# Mutating a minibinder against disease resistance protein RGA4

The target is disease resistance protein RGA4 from Sesamum angustifolium.

Target sequence: MSIIIVSALVRTVFGTLSSAALREIGAIWGLQDDLESLESVFCTIQLVLQDAEIKQRKSLAIQNWLLKLKDVAYDAENVLDRIATFGLRRRADSERGVQHKLTSFLSGKNPLLFRLKMVHEVRKIKKKLGDIADERLKFHLGEVLWKIDLERHQRAERRVQ

Starting binder sequence: PLTRAQRYLAFVERLMRNKTAYLAVSTDKSKKGRAMRKRLKRKLKELARFRKFFRAEVADEAD

Predicted structure:
């Protein structure tokens, strides 16, 4: 019944993944490979997303896949945005010197505990998203979309049979 | 070539554009969808403060 649209959400996640602040913190926290993997998987998903958003009208399985993707993408945006914000605050504090750090850090939470939680969440999201990305292969999404004549020939054969 | 302050300002402005664009088209009424819209509105206010900070930093570099 309801159409699942996630393309704008995925673009927002990409925006956050491209943040210099996020990448800088990721390197410090040892997350560089994880963040690159996340970016690669979201890029793969983005390539098939338009096709999936169309085909969900005739496939409950594709609609369910989009729903799962939407759920993970919300969690990803939340976690990545929190890390990016931490990076922005860290950058701003270092520019203003020690006395400005008093107002920023004294109001914050335990940075080590925050780091451990965020690293855990990033790796959990990476696993979930990898599983979702692998599932796309069941629906023949992606590269087949750009070969419209091949896809149309396959559908024509099925309809004649 | 951009200075580090100029790069950070550009990233903040890009993040603000992305979040504003999402809010303009978001229609998801689910709990997570509503929570994200609320979160992004709050984040835009915070990013505006970062934008002000980095604009000042860029101005200081211009001598």
């Amino acid at each position: 019944m309801s159409i699942i649209i996630v393309s704008a959400l995925v673009r927002t996640v990409f925006g956050t993944l491209s943040s210099a602040a996020l990448r800088e913190i990721g390197a410090i926290w040892g997350l560089q490979d994880d963040l690159e993997s996340l970016e690669s998987v979201f890029c793969t998903i983005q390539l098939v997303l338009q096709d999936a958003e169309i085909k969900q009208r005739k496939s409950l399985a594709i609609q369910n896949w989009l729903l799962k993707l939407k759920d993970v993408a919300y969690d990803a945006e939340n976690v990545l945005d929190r890390i990016a914000t931490f990076g922005l605050r860290r950058r701003a504090d270092s520019e203003r010197g020690v006395q400005h750090k008093l107002t920023s850090f004294l109001s914050g939470k335990n940075p080590l505990l925050f780091r451990l939680k965020m690293v855990h969440e990033v790796r959990k999201i990476k696993k979930k998203l990898g599983d979702i990305a692998d599932e796309r292969l069941k629906f023949h999404l992606g590269e087949v979309l750009w070969k419209i004549d091949l896809e149309r020939h396959q559908r024509a054969e099925r309809r004649v049979q | 070539p951009l200075t580090r302050a100029q790069r950070y300002l550009a990233f903040v402005e890009r993040l603000m554009r992305n979040k504003t664009a999402y809010l303009a088209v978001s229609t998801d009424k689910s709990k997570k969808g509503r929570a994200m819209r609320k979160r992004l509105k709050r984040k835009l206010k915070e990013l505006a403060r970062f934008r002000k900070f980095f604009r000042a930093e860029v101005a200081d570099e211009a001598d």

All structures and outcomes here are predictions from a structural model, plausible but untested by experiment.

## Design 1

Problem: How does the binder mutation M36L affect predicted affinity for the target?

Solution: Predicted affinity decreases, so the starting binder remains the parent, the sequence on which mutations are made. M36, in the binder's second helix, rests against target L9, Y74 and E77. Leucine keeps only Y74, probably because its shorter, branched side chain cannot span the patch.

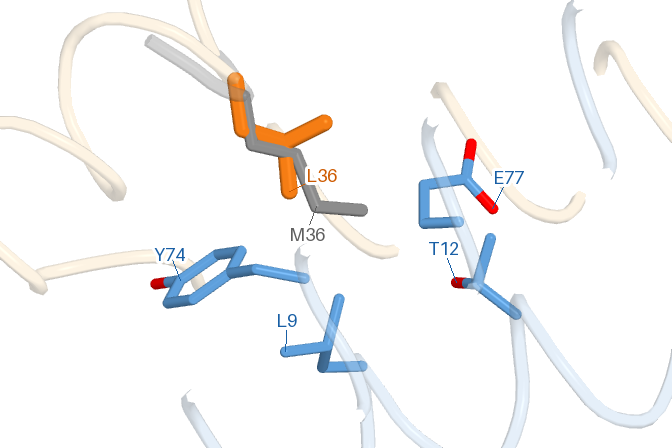
M36L beside target L9, T12, Y74 and E77, with the old side chain gray, the new one orange and target residues blue. The close-ups each come from a single predicted structure, whose polar contacts are dashed; the text counts only contacts that most of the models share.

## Design 2

Problem: Would K32H with F50M make a stronger or a weaker candidate?

Solution: Much weaker, the prediction suggests. In the second helix, K32 forms salt bridges with target D71 and D75, whereas the shorter, mostly neutral histidine finds no lasting partner. Further along, methionine keeps F50's contacts with target L88 and R89 but loses A92. Either mutation could be responsible.

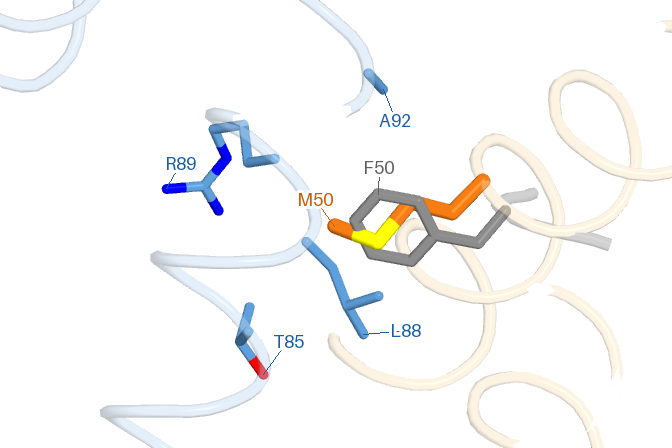
F50M with target T85, L88, R89 and A92.

## Design 3

Problem: Relative to the parent, is the variant with Y8L and N18F a tighter or a looser binder?

Solution: Far looser, as modelled. Both positions lie in the first helix. Leucine gives up Y8's packing against target A20 and A21 and its hydrogen bond to E24. N18 only grazes the target, while phenylalanine presses against target L9, T12, V13, Y74 and E77. The binder shifts and its loop residue D28 loses its polar links, so the new packing may come at a cost elsewhere.

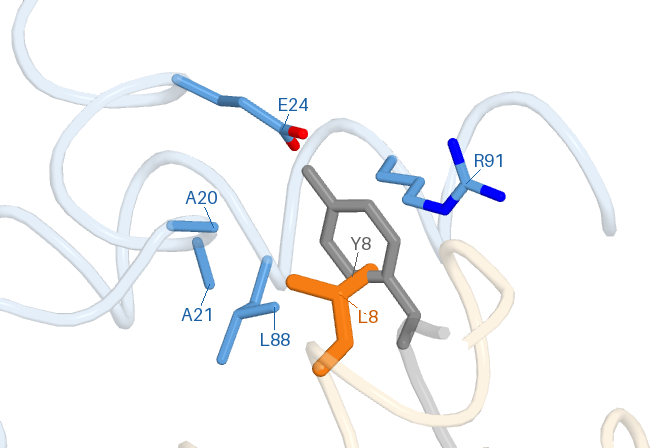
Y8L with target A20, A21, E24, L88 and R91.

## Design 4

Problem: What is the expected affinity change for L15Y?

Solution: A large decrease is expected. L15, in the first helix, lightly brushes target G15, T16 and S19. With tyrosine, the binder cannot be reliably placed on the target. A bulky ring may simply lack room beside these small residues.

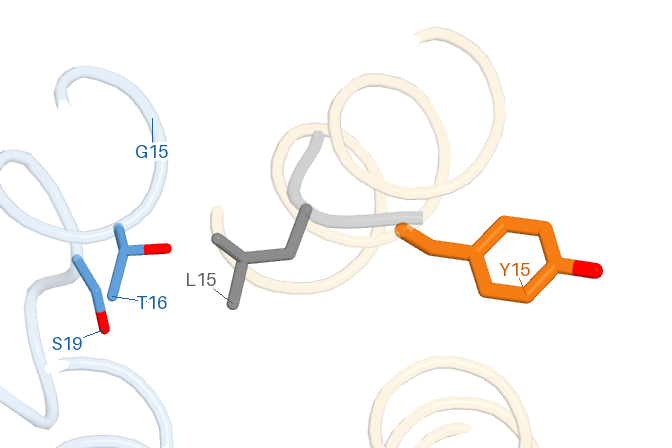
L15Y laid onto the parent's pose, near target G15, T16 and S19.

## Design 5

Problem: What effect do Y22F and F50L together have on affinity?

Solution: Computed affinity decreases. In the first helix, Y22 touches target A8 and L9, but phenylalanine retains only L9. Leucine at binder position 50 falls short of target A92, and the salt bridge from binder E57 to target R91 disappears. Packing thins at both sites, so neither mutation can be singled out.

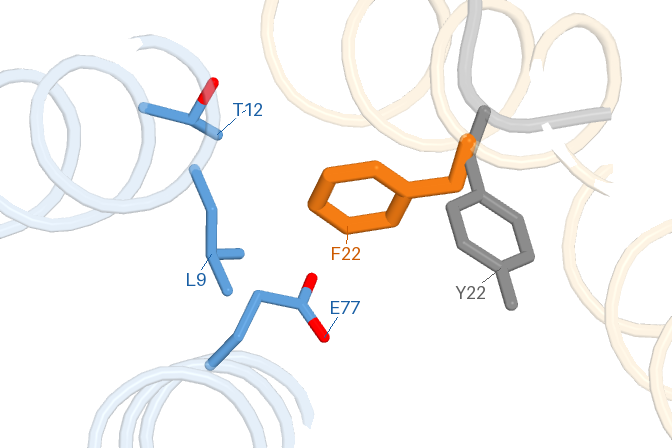
Y22F near target L9, T12 and E77, with the parent laid onto the new pose.

## Design 6

Problem: Would G33I with R39Q be a stronger or a weaker candidate for binding?

Solution: Much weaker, by prediction. In the parent's second helix, G33 sits just within reach of target Y74, and R39 hydrogen-bonds to target N78. The variant has no dependable binding arrangement. Crowding by isoleucine and the loss of arginine's reach and charge are both possible causes.

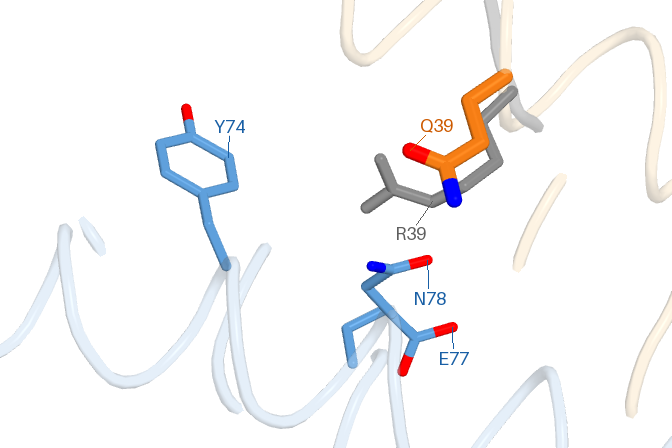
R39Q laid onto the parent's pose, near target Y74, E77 and N78.

## Design 7

Problem: Do F50L and F54M make the binder tighter or looser than the parent?

Solution: Far looser, according to the model. These second-helix rings share target L88, with F50 also covering target R89 and A92, and F54 covering target R91. Leucine retains only L88, and methionine merely skims R91. Replacing both broad rings probably leaves too little packing along this target helix.

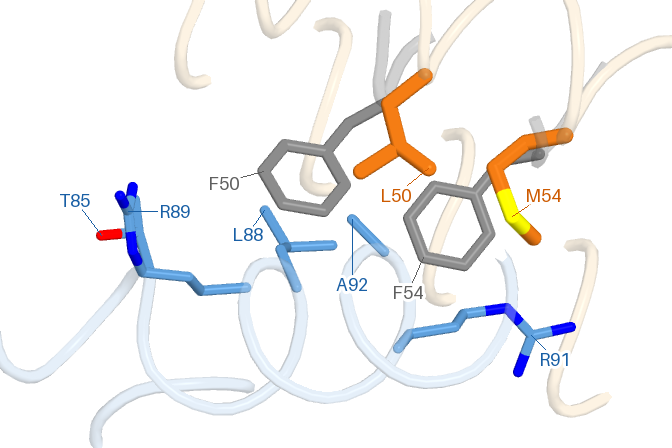
F50L and F54M with target T85, L88, R89, R91 and A92.

## Design 8

Problem: What change in affinity is expected from F50A?

Solution: A large predicted decrease. Alanine's methyl group is too small to replace a ring lying across target L88, R89 and A92, and the binder no longer settles convincingly anywhere. As the only mutation here, it points to binder position 50 as an anchor.

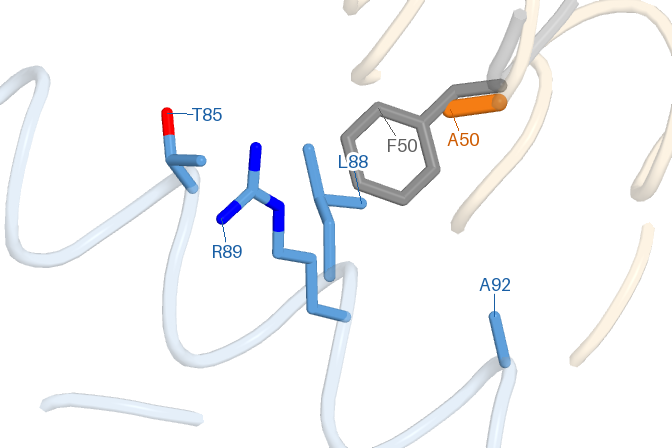
F50A with target T85, L88, R89 and A92.

## Design 9

Problem: How does affinity respond to M36Q with E46F?

Solution: Predicted affinity decreases. Glutamine keeps target Y74 and hydrogen-bonds to target E77, but loses methionine's hydrophobic contact with L9. Also in the second helix, phenylalanine trades E46's salt bridge with target R89 for packing against T85 and R89. The new interactions apparently do not repay the old ones.

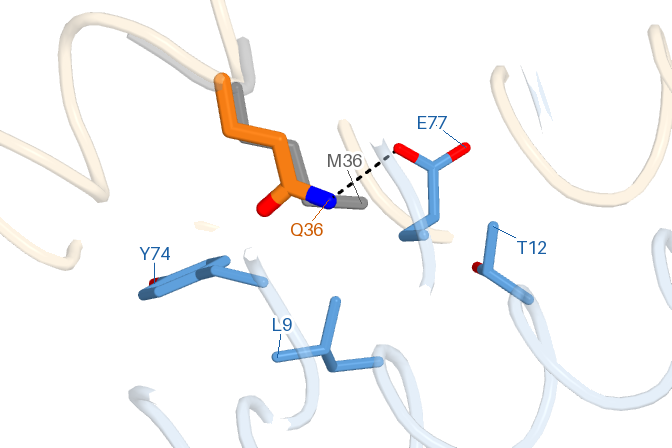
M36Q with target L9, T12, Y74 and E77.

## Design 10

Problem: Would Y8V make a stronger or a weaker candidate?

Solution: Neither; it is predicted to be about equivalent, and the parent stays. Y8 contacts target A20, A21, E24, L88 and R91, while valine hardly reaches L88 and R91. Elsewhere, binder R4 and E57 lose salt bridges and binder R39 gains one with target D81. The contacts do not explain why so much loss is tolerated.

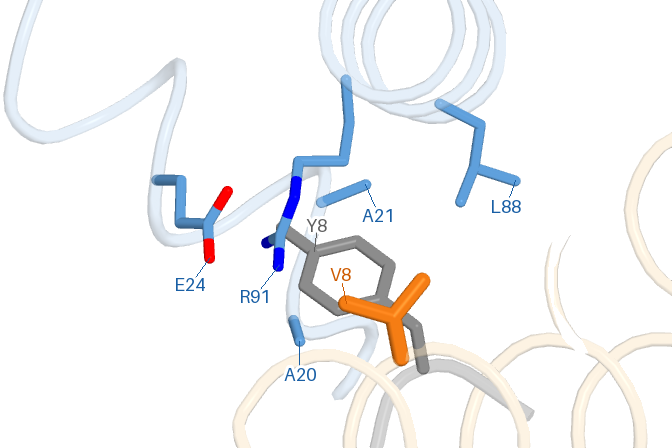
Y8V with target A20, A21, E24, L88 and R91.

## Design 11

Problem: Compared with the parent, does the variant with D28W and G33F bind more tightly or more loosely?

Solution: Much more loosely, as computed. From the binder's loop, D28 forms a salt bridge with target K70 and a hydrogen bond with target Y74, which also lies near binder G33. The variant yields no trustworthy complex. It removes a complementary charge and adds large rings where space is probably limited.

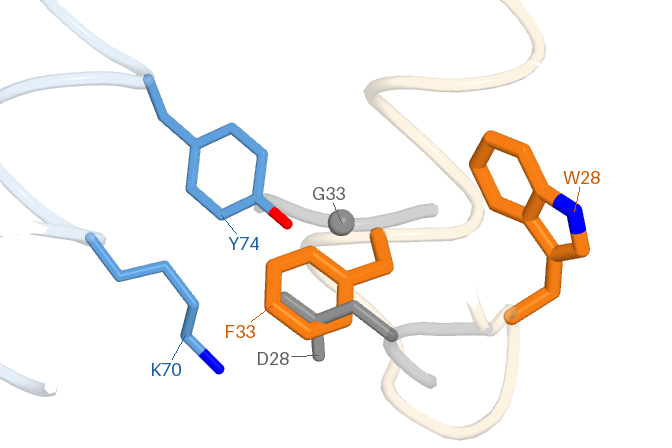
D28W and G33F laid onto the parent's pose, near target K70 and Y74.

## Design 12

Problem: What is the expected affinity change for Y22F with R39L?

Solution: A large decrease is predicted. This time binder F22 keeps both target A8 and L9. Leucine cannot make R39's hydrogen bond to target N78 and scarcely meets that residue, while binder M36 loses target L9. The contacts cast suspicion on R39L, although it is not tested alone.

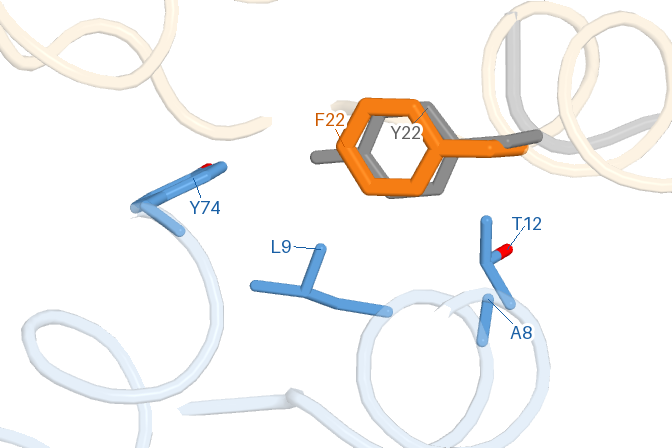
Y22F with target A8, L9, T12 and Y74.

## Design 13

Problem: What effect does E46D with F50L have on affinity?

Solution: There is no discernible effect on predicted affinity, and the parent is kept. Aspartate preserves the salt bridge to target R89. The binder shifts, and its L50 touches target L88, R89 and F105, leaving A92. Binder R7 gains a salt bridge with target E24, while binder D28 loses its polar links. These gains and losses may roughly cancel.

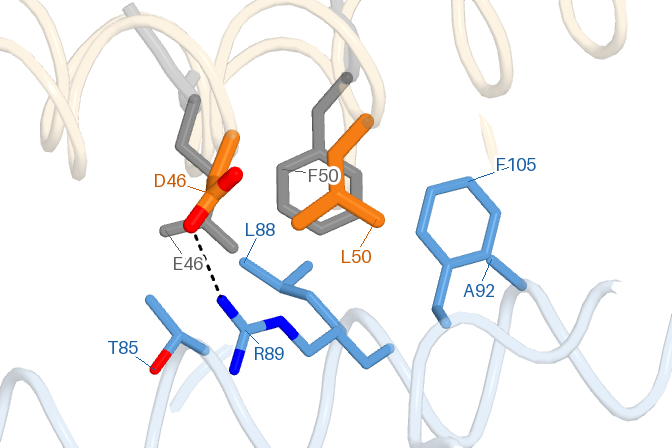
F50L and E46D with target T85, L88, R89, A92 and F105.

## Design 14

Problem: Would R4D with M36V give a stronger or a weaker candidate?

Solution: Weaker, the model suggests. In the first helix, R4 pairs with target E24 but sits near the like charge of target R91; aspartate pairs with R91 instead. Valine at binder position 36 keeps Y74 but loses L9 and E77 on the target. Leucine and glutamine also lose L9, hinting that methionine's reach matters, though R4D may contribute.

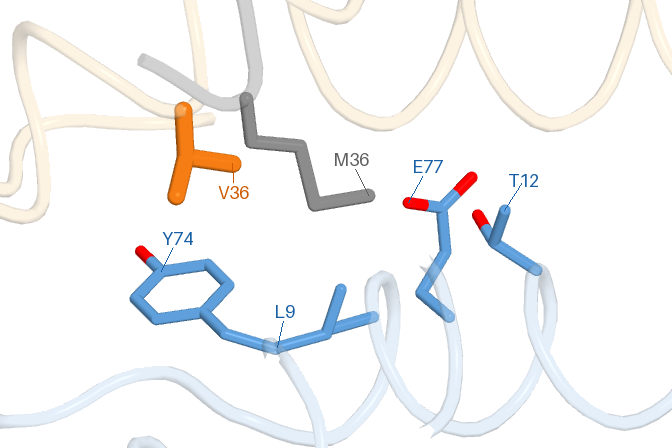
M36V with target L9, T12, Y74 and E77.

## Design 15

Problem: Is the variant with L40F and F53D a tighter or a looser binder than the parent?

Solution: It is predicted to be far looser. In the second helix, L40 makes only glancing contact with target E77, while F53 lies against target A92, E95 and R96. The variant's placement is too uncertain to read. Aspartate may be repelled by target E95, and the added ring at binder position 40 may not fit.

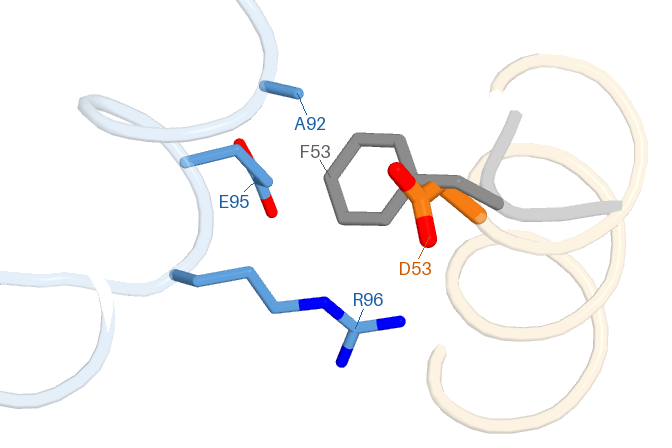
F53D laid onto the parent's pose, near target A92, E95 and R96.

## Design 16

Problem: What affinity change is expected for E46V with F50Y?

Solution: An increase is expected, and this design becomes the parent. Valine gives up the salt bridge to target R89 and makes no stable contact, while tyrosine preserves the ring's packing against target L88, R89 and A92. The binder shifts: its R7 gains target A20 and E24, and its Y8 gains target I25, although its D28 loses polar links. This comparison alone cannot divide the credit.

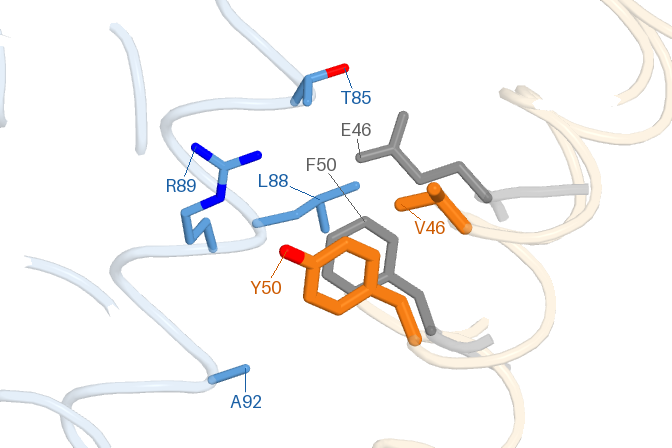
F50Y and E46V with target T85, L88, R89 and A92.

## Design 17

Problem: With binder V46 retained, how does Y50F affect affinity?

Solution: Modelled affinity decreases, so Y50 stays. Both rings meet target L88, R89 and A92. Farther away, binder R7 loses target A20, and binder N18 loses a hydrogen bond to target T16. The reversal isolates the tyrosine hydroxyl as helpful in this parent, but the local contacts do not show why; it may influence how the binder sits.

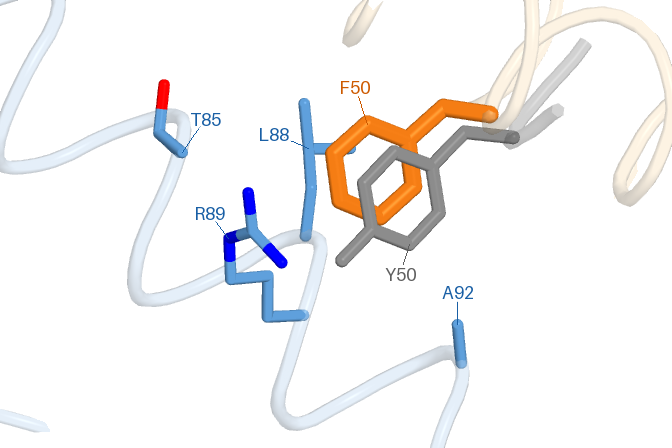
Y50F with target T85, L88, R89 and A92.

## Design 18

Problem: Would K19F make a stronger or a weaker candidate?

Solution: Stronger, by prediction, and the mutation is kept. In the first helix, K19 forms a salt bridge with target D81; phenylalanine instead leans on target T12. Nearby, binder R14, L15 and Y22 gain contacts with target S18, T16 and A8, respectively, although binder Y8 loses target A21 and its hydrogen bond to E24. The ring may seat this stretch of helix more snugly, while binder R39 and K43 pair with target D81.

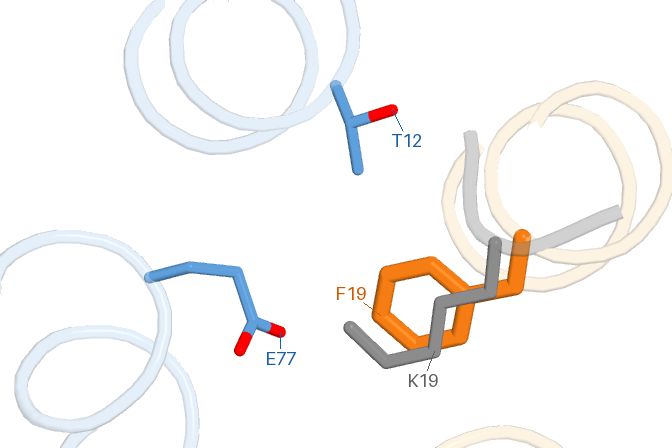
K19F near target T12 and E77, with the parent laid onto the new pose.

## What the target wants from a binder

The best design carries K19F, E46V and F50Y. It is predicted to bind far better than the starting binder, with a confidently modelled interface.

Final binder sequence: PLTRAQRYLAFVERLMRNFTAYLAVSTDKSKKGRAMRKRLKRKLKVLARYRKFFRAEVADEAD

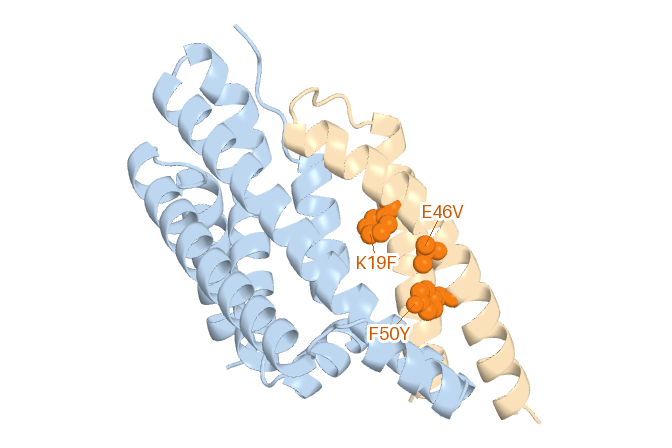
The final complex, with the target pale blue, the binder pale orange and side chains that differ from the start as orange spheres.

The predictions favor a large side chain at binder position 50, over target L88, R89 and A92. Tyrosine does best, alongside V46; leucine is tolerated only in combination with E46D, and alanine is very costly. Binder F53 and F54 extend this aromatic surface. On the first helix, phenylalanine is favored over lysine at position 19, beside target T12.

The favored designs also keep the long, flexible M36 across target L9, Y74 and E77, with complementary charges around it: binder D28 faces target K70, binder K32 faces target D71 and D75, and binder R39 and K43 face target D81. Support for these charges is less direct, since D28, K32 and R39 change only alongside other mutations and K43 is never varied. The original salt bridges from binder positions 19 and 46 appear dispensable, as does the Y8 ring in the starting binder.

The predictions argue against shortening M36, stripping away the second helix's aromatic rings, or adding bulk where the binder only skims the target, most clearly at position 15 and possibly at 18, 33 and 40.